# Minibinder substitutions against the DnaA C-terminal domain

The target was a bacterial chromosomal replication initiator DnaA C-terminal domain-containing protein.

Target sequence: MPDIFHAVDSVFGNDPTLARVLKIYLCRQHTVEKLKVIGTNFGISASAVSHACKRVTDRIRINSKLRKKIEKINKKLNRSRSKT

Starting binder: SRREVKRIIRELIRVLRRIERENPEEARLIRRFIRKLERLLRELDAGASELEVASKALDVALAAVVNLGDPELERILHDAQVLYDELKAEANN

In silico complex, binder last:
């Protein structure tokens, strides 16, 4: 989703390898797409998507700096998605 | 164990060097990954936690898979995840 990619790039644009992993994670959190569909968008397997999501989840639990940046992105995306 | 963590990191470096030979246009990115992994080996030898080093190696493996898409890297990512989960479970005992 283009809004997810833009939001990640706005916060993590200086670290494109980390940004790409976070785009995968946030696509899973903010879309209804299956893991295989997400994987196709990034040229990786559904298993690799699952590993990326698990890894980011584990890192958010122990790294408050990363967690706060992800929460900032989530708030931006949730405002966009919660419009009525 | 420390031996298993070192083996995973060395396998990552070996595969990354193969990908570098096959894809010289990615050499700068791949060398960055390799430098991170070589630093992790030194940290482990200096007494860093096996769990902490495995966690960081898993991060590098994941970034490599996502940016390079190589099947051998995906196998190593899986192995690194299994090892990390085992180390995490041991730390909770």
């Amino acid at each position: 989703m283009p809004d997810i990619f833009h939001a990640v790039d706005s916060v993590f644009g200086n670290d494109p390898t980390l940004a790409r992993v976070l785009k995968i994670y946030l696509c899973r959190q903010h879309t209804v797409e299956k893991l295989k569909v997400i994987g196709t968008n990034f040229g990786i397997s559904a298993s690799a998507v699952s590993h990326a999501c698990k890894r980011v989840t584990d890192r958010i639990r122990i790294n408050s700096k990363l967690r706060k940046k992800i929460e900032k992105i989530n708030k931006k995306l949730n405002r966009s998605r919660s419009k009525t | 164990s420390r031996r298993e963590v070192k083996r995973i990191i060395r396998e990552l470096i070996r595969v990354l060097r193969r990908i570098e030979r096959e894809n010289p246009e990615e050499a700068r990115l791949i060398r960055r990954f390799i430098r991170k992994l070589e630093r992790l080996l030194r940290e482990l030898d200096a007494g860093a936690s096996e769990l902490e080093v495995a966690s960081k190696a898993l991060d590098v493996a994941l970034a490599a898979v996502v940016n390079l898409g190589d099947p051998e890297l995906e196998r190593i990512l899986h192995d690194a995840q299994v090892l990390y989960d085992e180390l995490k479970a041991e730390a909770n005992n």

All structures and binding effects described here were computed, and none was measured.

## 1. E50D, S55D and L58A

On binder helix 3, Ser55 hydrogen-bonded to the target's Arg55, Leu58 lay against that arginine, and Glu50 had no steady target contact. Carrying E50D, S55D and L58A, the modelled complex appeared far more stable than the starting one.

Asp55 kept the backbone hydrogen bond and added salt bridges to the target's Arg55 and Arg59. Ala58 still touched Arg55, and binder Gln81 gained a hydrogen bond to it while leaving target Lys54. Charge pairing and extra room plausibly helped, although this mutant could not separate the effects. It became the reference, the design on which further substitutions were made.

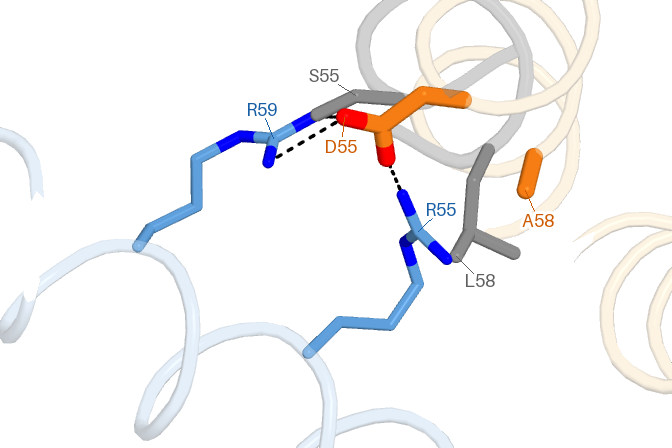
S55D and L58A beside target Arg55 and Arg59, with old side chains gray, new ones orange and target residues blue. Dashes in these pictures mark polar contacts in a single prediction; the text goes by what most predictions agree on, which may be fewer bonds.

## 2. D59L and L77V

Binder Asp59 formed salt bridges with the target's Arg55 and Arg59, while Leu77, on helix 4, rested on target His51. Swapping in D59L and L77V was predicted to leave a far weaker binder than the reference.

No reliable binding mode emerged. Leucine cannot pair with arginine's charge, and valine has less reach, so either could have been responsible.

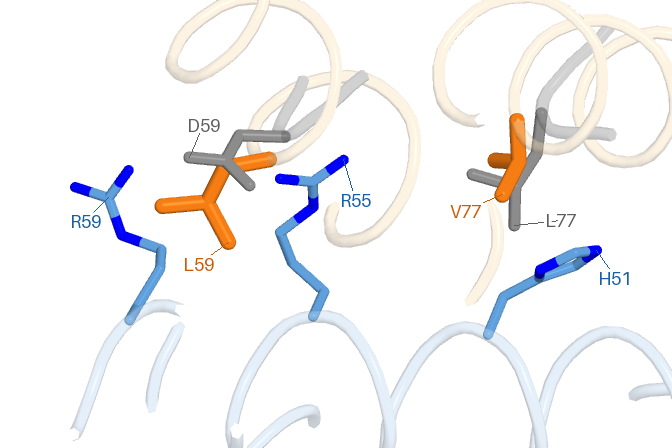
D59L and L77V with target His51, Arg55 and Arg59.

## 3. L62I and E74I

Leu62, on binder helix 3, nestled against target Val21, Ala52 and Arg55. Glu74, on helix 4, hydrogen-bonded to the side chain and backbone of target Ser45 and touched Ala48. Bearing L62I and E74I, the binder was predicted to bind far less strongly.

Its placement was uncertain. Isoleucine could not supply Glu74's hydrogen bonds, and its branching may have fitted poorly at position 62.

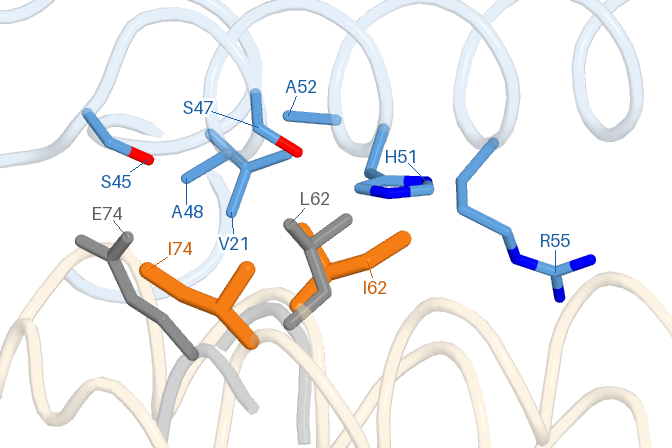
L62I and E74I with target Val21, Ser45, Ala48, Ala52 and Arg55.

## 4. D59L and Y84S

Binder Asp59 paired with both target arginines, 55 and 59, whereas Tyr84, on helix 4, only grazed Arg55. With D59L and Y84S applied, predicted contact with the target weakened sharply.

The model gave no dependable complex. D59L had now appeared in two such mutants, implicating the lost charge without clearing Y84S.

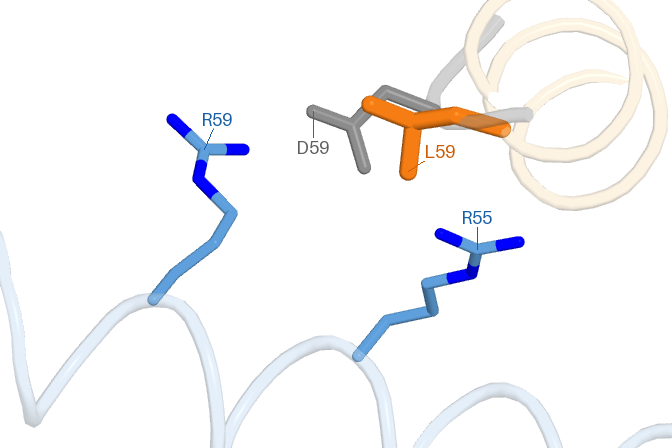
D59L with target Arg55 and Arg59.

## 5. A58L

Binder Ala58 touched the target's Arg55, and this substitution restored the original leucine. Carrying A58L, the modelled complex appeared far less stable than the reference.

Leucine still packed against Arg55, but binder Gln81 lost its hydrogen bond to that arginine. The larger side chain probably crowded this polar arrangement, suggesting that L58A had contributed to the first mutant's gain.

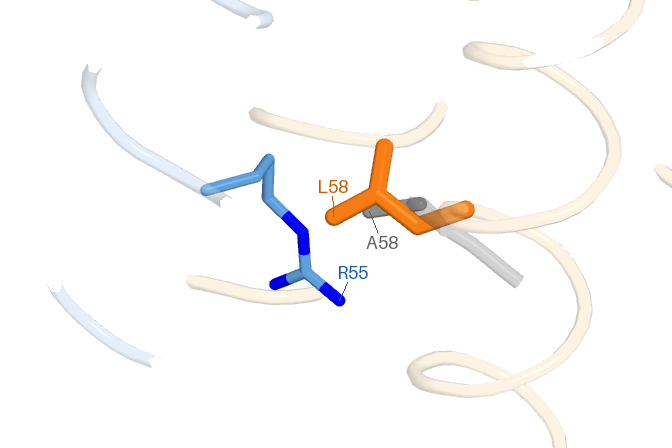
A58L with target Arg55.

## 6. E26A

Glu26 sat in a binder loop with no steady target contact. Swapping in E26A gave a stronger predicted binder, which became the reference.

Alanine made no lasting contact either, so the interface contacts did not explain the gain.

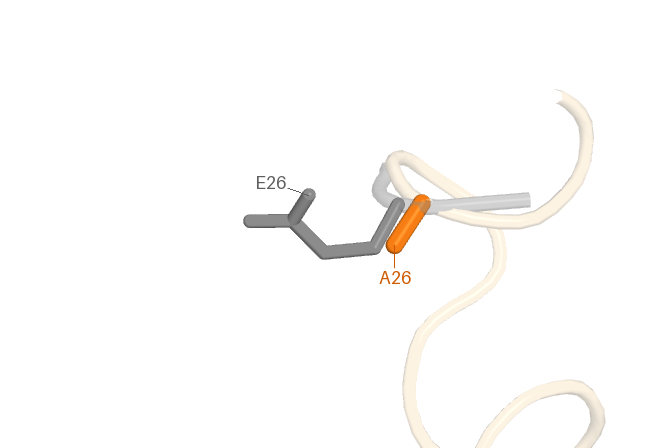
E26A, with no target residue close enough to draw.

## 7. L77V and Y84Q

Binder Leu77 lay against target His51, and Tyr84 brushed target Arg55. Bearing L77V and Y84Q, the binder was expected to bind far less strongly.

It could not be placed with confidence. Valine may have been too short for His51 and less suited to a helix, but the loss of tyrosine could also have mattered.

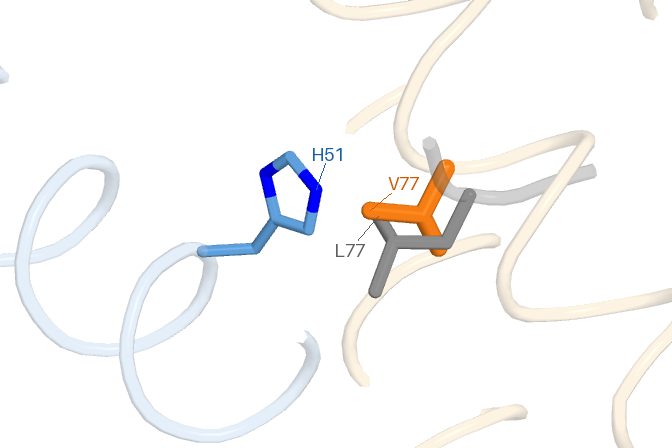
L77V with target His51.

## 8. L62D, L77M and K88H

Binder Leu62 contacted target Val21, Ala52 and Arg55, and Leu77 contacted His51. Lys88, on helix 4, stood near the target's like-charged Arg61. When L62D, L77M and K88H were applied, predicted binding fell steeply.

The binding mode was unresolved. Placing a charge against the nonpolar Val21 and Ala52 was a likely cost, though no substitution was isolated.

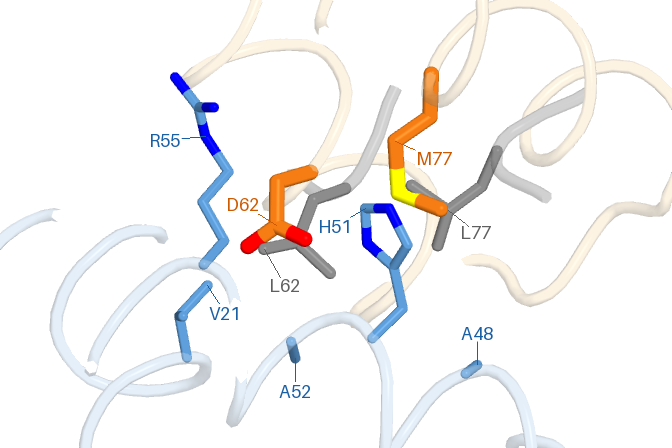
L62D and L77M with target Val21, Ala48, His51, Ala52 and Arg55.

## 9. D45E

Asp45, on binder helix 2, had no persistent target contact. Carrying D45E, the modelled complex appeared about as stable as the reference.

Glutamate kept the charge and likewise stayed clear of the target. It was not carried forward.

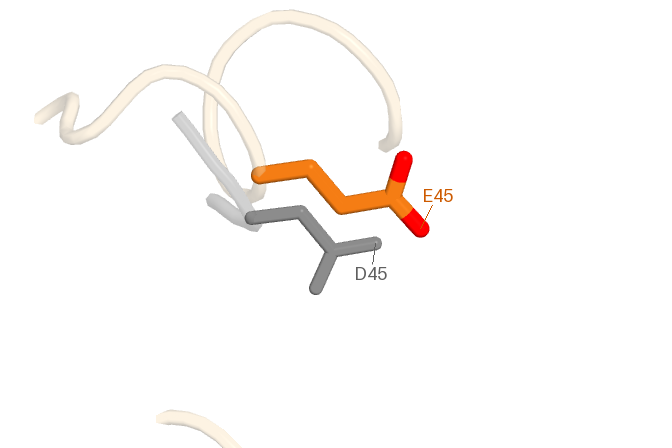
D45E, with no target residue within drawing range.

## 10. L29R, A58P and Q81G

Leu29, on binder helix 2, skimmed target Thr17. Binder Ala58 touched target Arg55, while Gln81 hydrogen-bonded to that arginine and leaned on His51. Swapping in L29R, A58P and Q81G left a far weaker predicted binder.

Pro58 still touched Arg55 and binder Asn67 gained a hydrogen bond to Thr17, but Arg29 and Gly81 made no steady contacts. Besides the loss of Gln81's interactions, proline and glycine may have destabilized their helices.

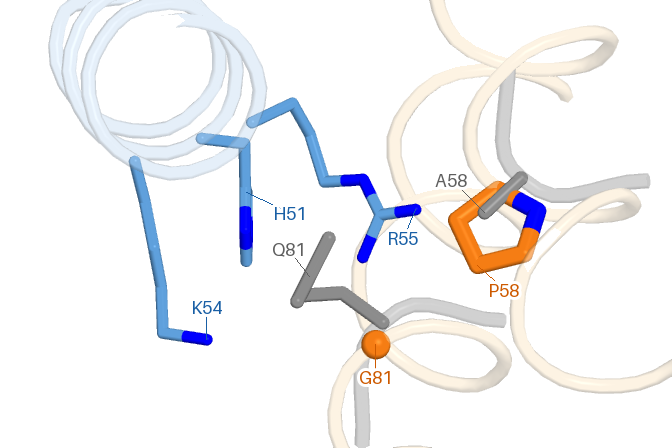
Q81G and A58P with target His51, Lys54 and Arg55.

## 11. D55L, D59N and E74D

Binder Asp55 and Asp59 each paired with target Arg55 and Arg59, and Glu74 held target Ser45 and Ala48. Bearing D55L, D59N and E74D, the binder was predicted to bind much less strongly.

No trustworthy pose resulted. Both charges facing the arginines were gone, and the shorter Asp74 may have struggled to reach Ser45.

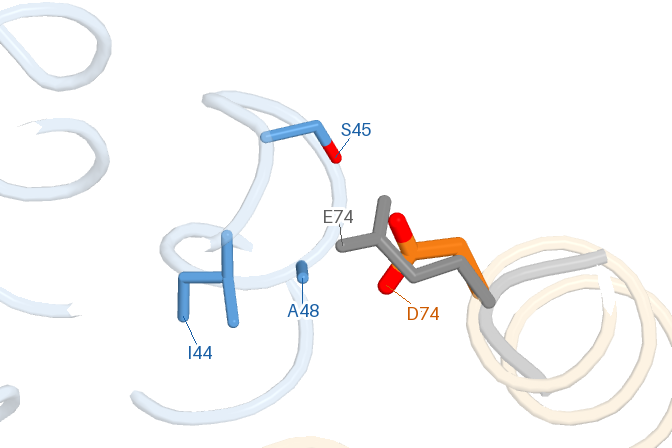
E74D, overlaid on the reference pose, with target Ile44, Ser45 and Ala48.

## 12. E74H and Y84D

Binder Glu74 hydrogen-bonded to target Ser45 and touched Ala48, while Tyr84 lightly met target Arg55. With E74H and Y84D applied, expected contact with the target weakened greatly.

The complex was again poorly defined. Histidine probably could not reproduce the carboxylate's hydrogen bonds, though Y84D may have shared the blame.

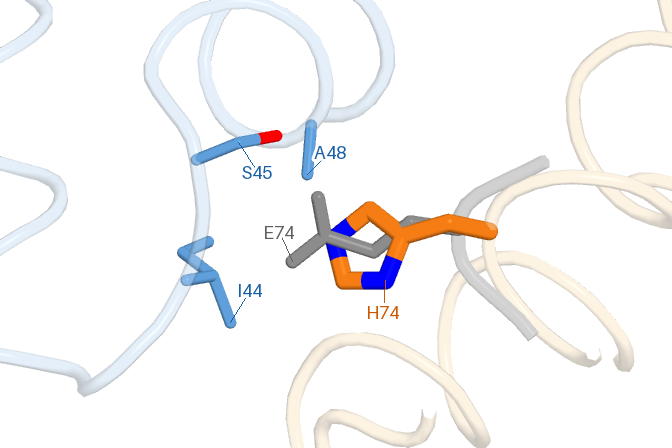
E74H with target Ile44, Ser45 and Ala48.

## 13. D55Q and E74V

Binder Asp55 bridged target Arg55 and Arg59, and Glu74 engaged the target's Ser45 loop. Carrying D55Q and E74V, the modelled complex appeared far less stable.

The binder found no convincing position. Glutamine lacks the charge and valine the hydrogen-bonding side chain, so two polar anchors were probably compromised together.

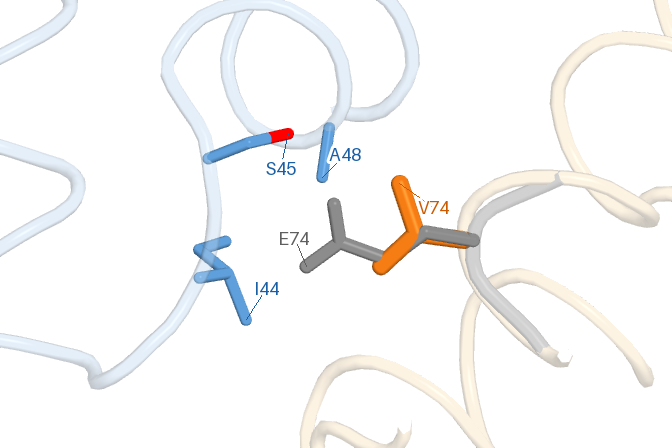
E74V, overlaid on the reference pose, with target Ile44, Ser45 and Ala48.

## 14. E38R

Glu38, on binder helix 2, made no steady target contact. Swapping in E38R left a binder predicted to be about as good as the reference.

Arginine also stayed off the target, which probably explained why the charge reversal mattered little. The reference was unchanged.

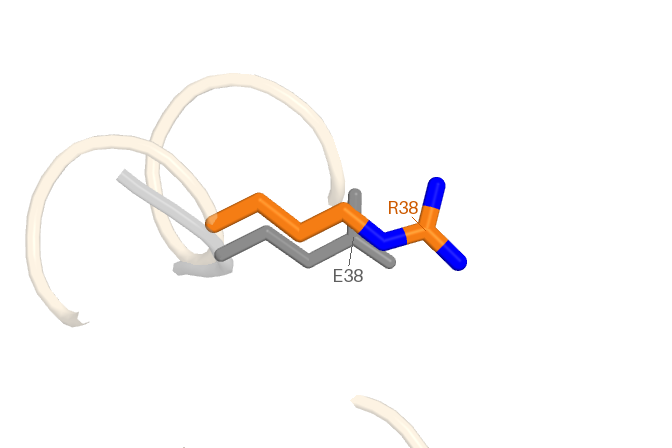
E38R, with no target residue near enough to show.

## 15. A58S and Y84E

Binder Ala58 rested against target Arg55, which Tyr84 only grazed. Bearing A58S and Y84E, the binder was predicted to bind far less strongly.

Glu84 formed a salt bridge with Arg55, but Ser58 scarcely touched it. Binder Gln81 moved its hydrogen bond from Arg55 to target His51, Leu62 traded target Val21 for His51, and Asp85 lost its salt bridge to target Lys54. The new ion pair apparently did not compensate for this rearrangement.

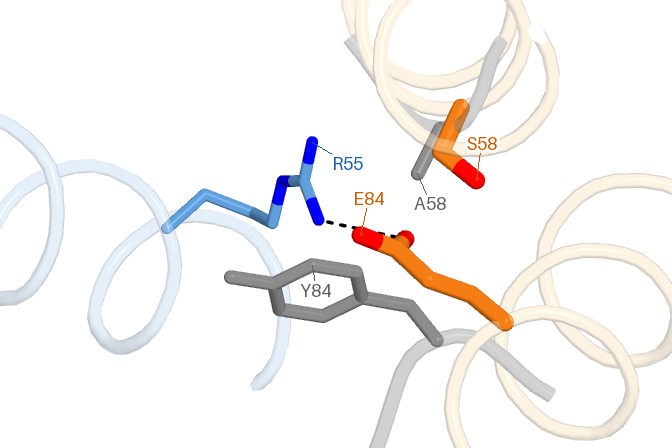
A58S and Y84E with target Arg55.

## 16. E38R and D59E

Binder Glu38 had no steady target partner, while Asp59 paired with target Arg55 and Arg59. When E38R and D59E were applied, predicted contact with the target strengthened, and this mutant became the reference.

Glu59 kept both salt bridges, and Arg38 remained unengaged. Binder Asn67 gained a hydrogen bond to target Thr17 and Glu74 packed against Ser45, although Ala58 left Arg55. Since E38R alone had changed little, D59E was the likelier cause, its extra reach perhaps letting the binder settle better.

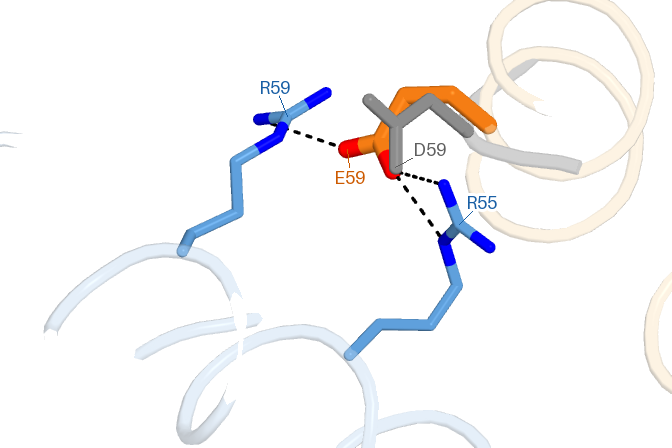
D59E with target Arg55 and Arg59.

## 17. V66L

Val66, on binder helix 3, packed against target Arg20, Val21 and Ile24, and its backbone hydrogen-bonded to Arg20. Carrying V66L, the modelled complex appeared far less stable than the reference.

Leucine kept the hydrogen bond and Val21 but exchanged packing on Arg20 and Ile24 for target Ile44. Binder Leu62 lost target Arg55 and Asn67 lost its bond to Thr17. Binder Leu77 reached target Ala48, and Lys88 paired with target Asp58 while nearing the like-charged Arg61. The bulkier residue probably shifted the binder out of a snug fit.

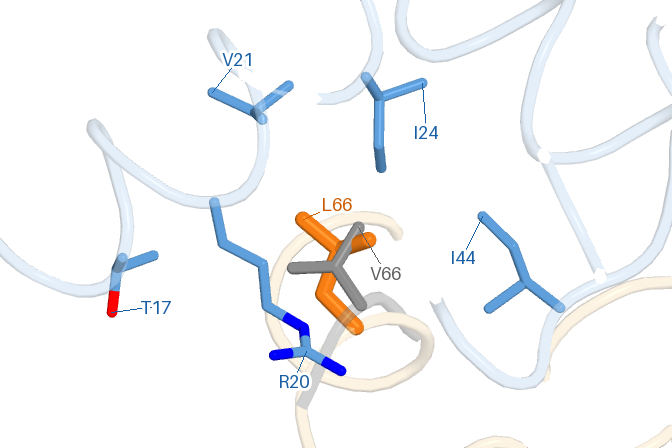
V66L with target Thr17, Arg20, Val21, Ile24 and Ile44.

## The best design and what the target favored

Mutant 16 was the best overall, carrying E26A, E38R, E50D, S55D, L58A and D59E. It had a confidently modelled interface and was predicted to bind far better than the starting design.

Final binder: SRREVKRIIRELIRVLRRIERENPEAARLIRRFIRKLRRLLRELDAGASDLEVADKAAEVALAAVVNLGDPELERILHDAQVLYDELKAEANN

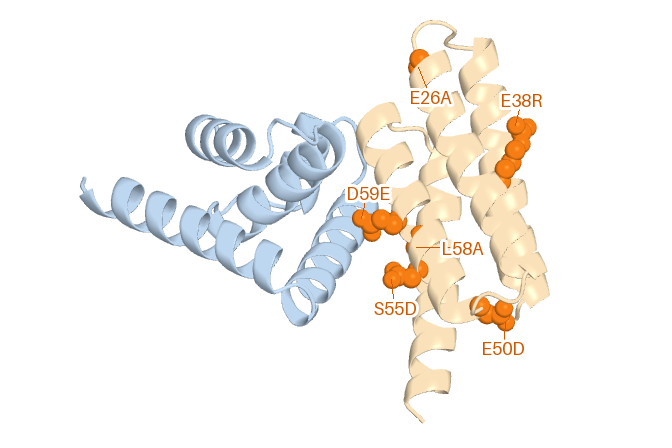
The final complex, with the target pale blue, the binder pale orange and side chains that differ from the start as orange spheres.

The predictions favored acidic residues at binder positions 55 and 59, with room left by alanine at 58. In the final model, Asp55 paired with target Arg55, and Glu59 with both Arg55 and Arg59. Further along helix 3, they favored closely fitting nonpolar side chains: Leu62 against target Val21, Ala52 and Arg55, and Val66 against Arg20, Val21 and Ile24. Binder Val65 covered target Ile44, and Asn67 hydrogen-bonded to Thr17.

On helix 4, the favored design kept Glu74 for the target's Ser45 loop, Leu77 and His78 for His51, Gln81 for His51 and Arg55, and Asp85 for Lys54.

The clearest thing to avoid was extra bulk at binder position 58 or 66, where leucine alone greatly weakened predicted binding. Mutants that removed the charge at 55 or 59, or replaced Leu62, Glu74, Leu77, Gln81 or Tyr84, also fared much worse, but always with other substitutions present, so those individual preferences remained less certain.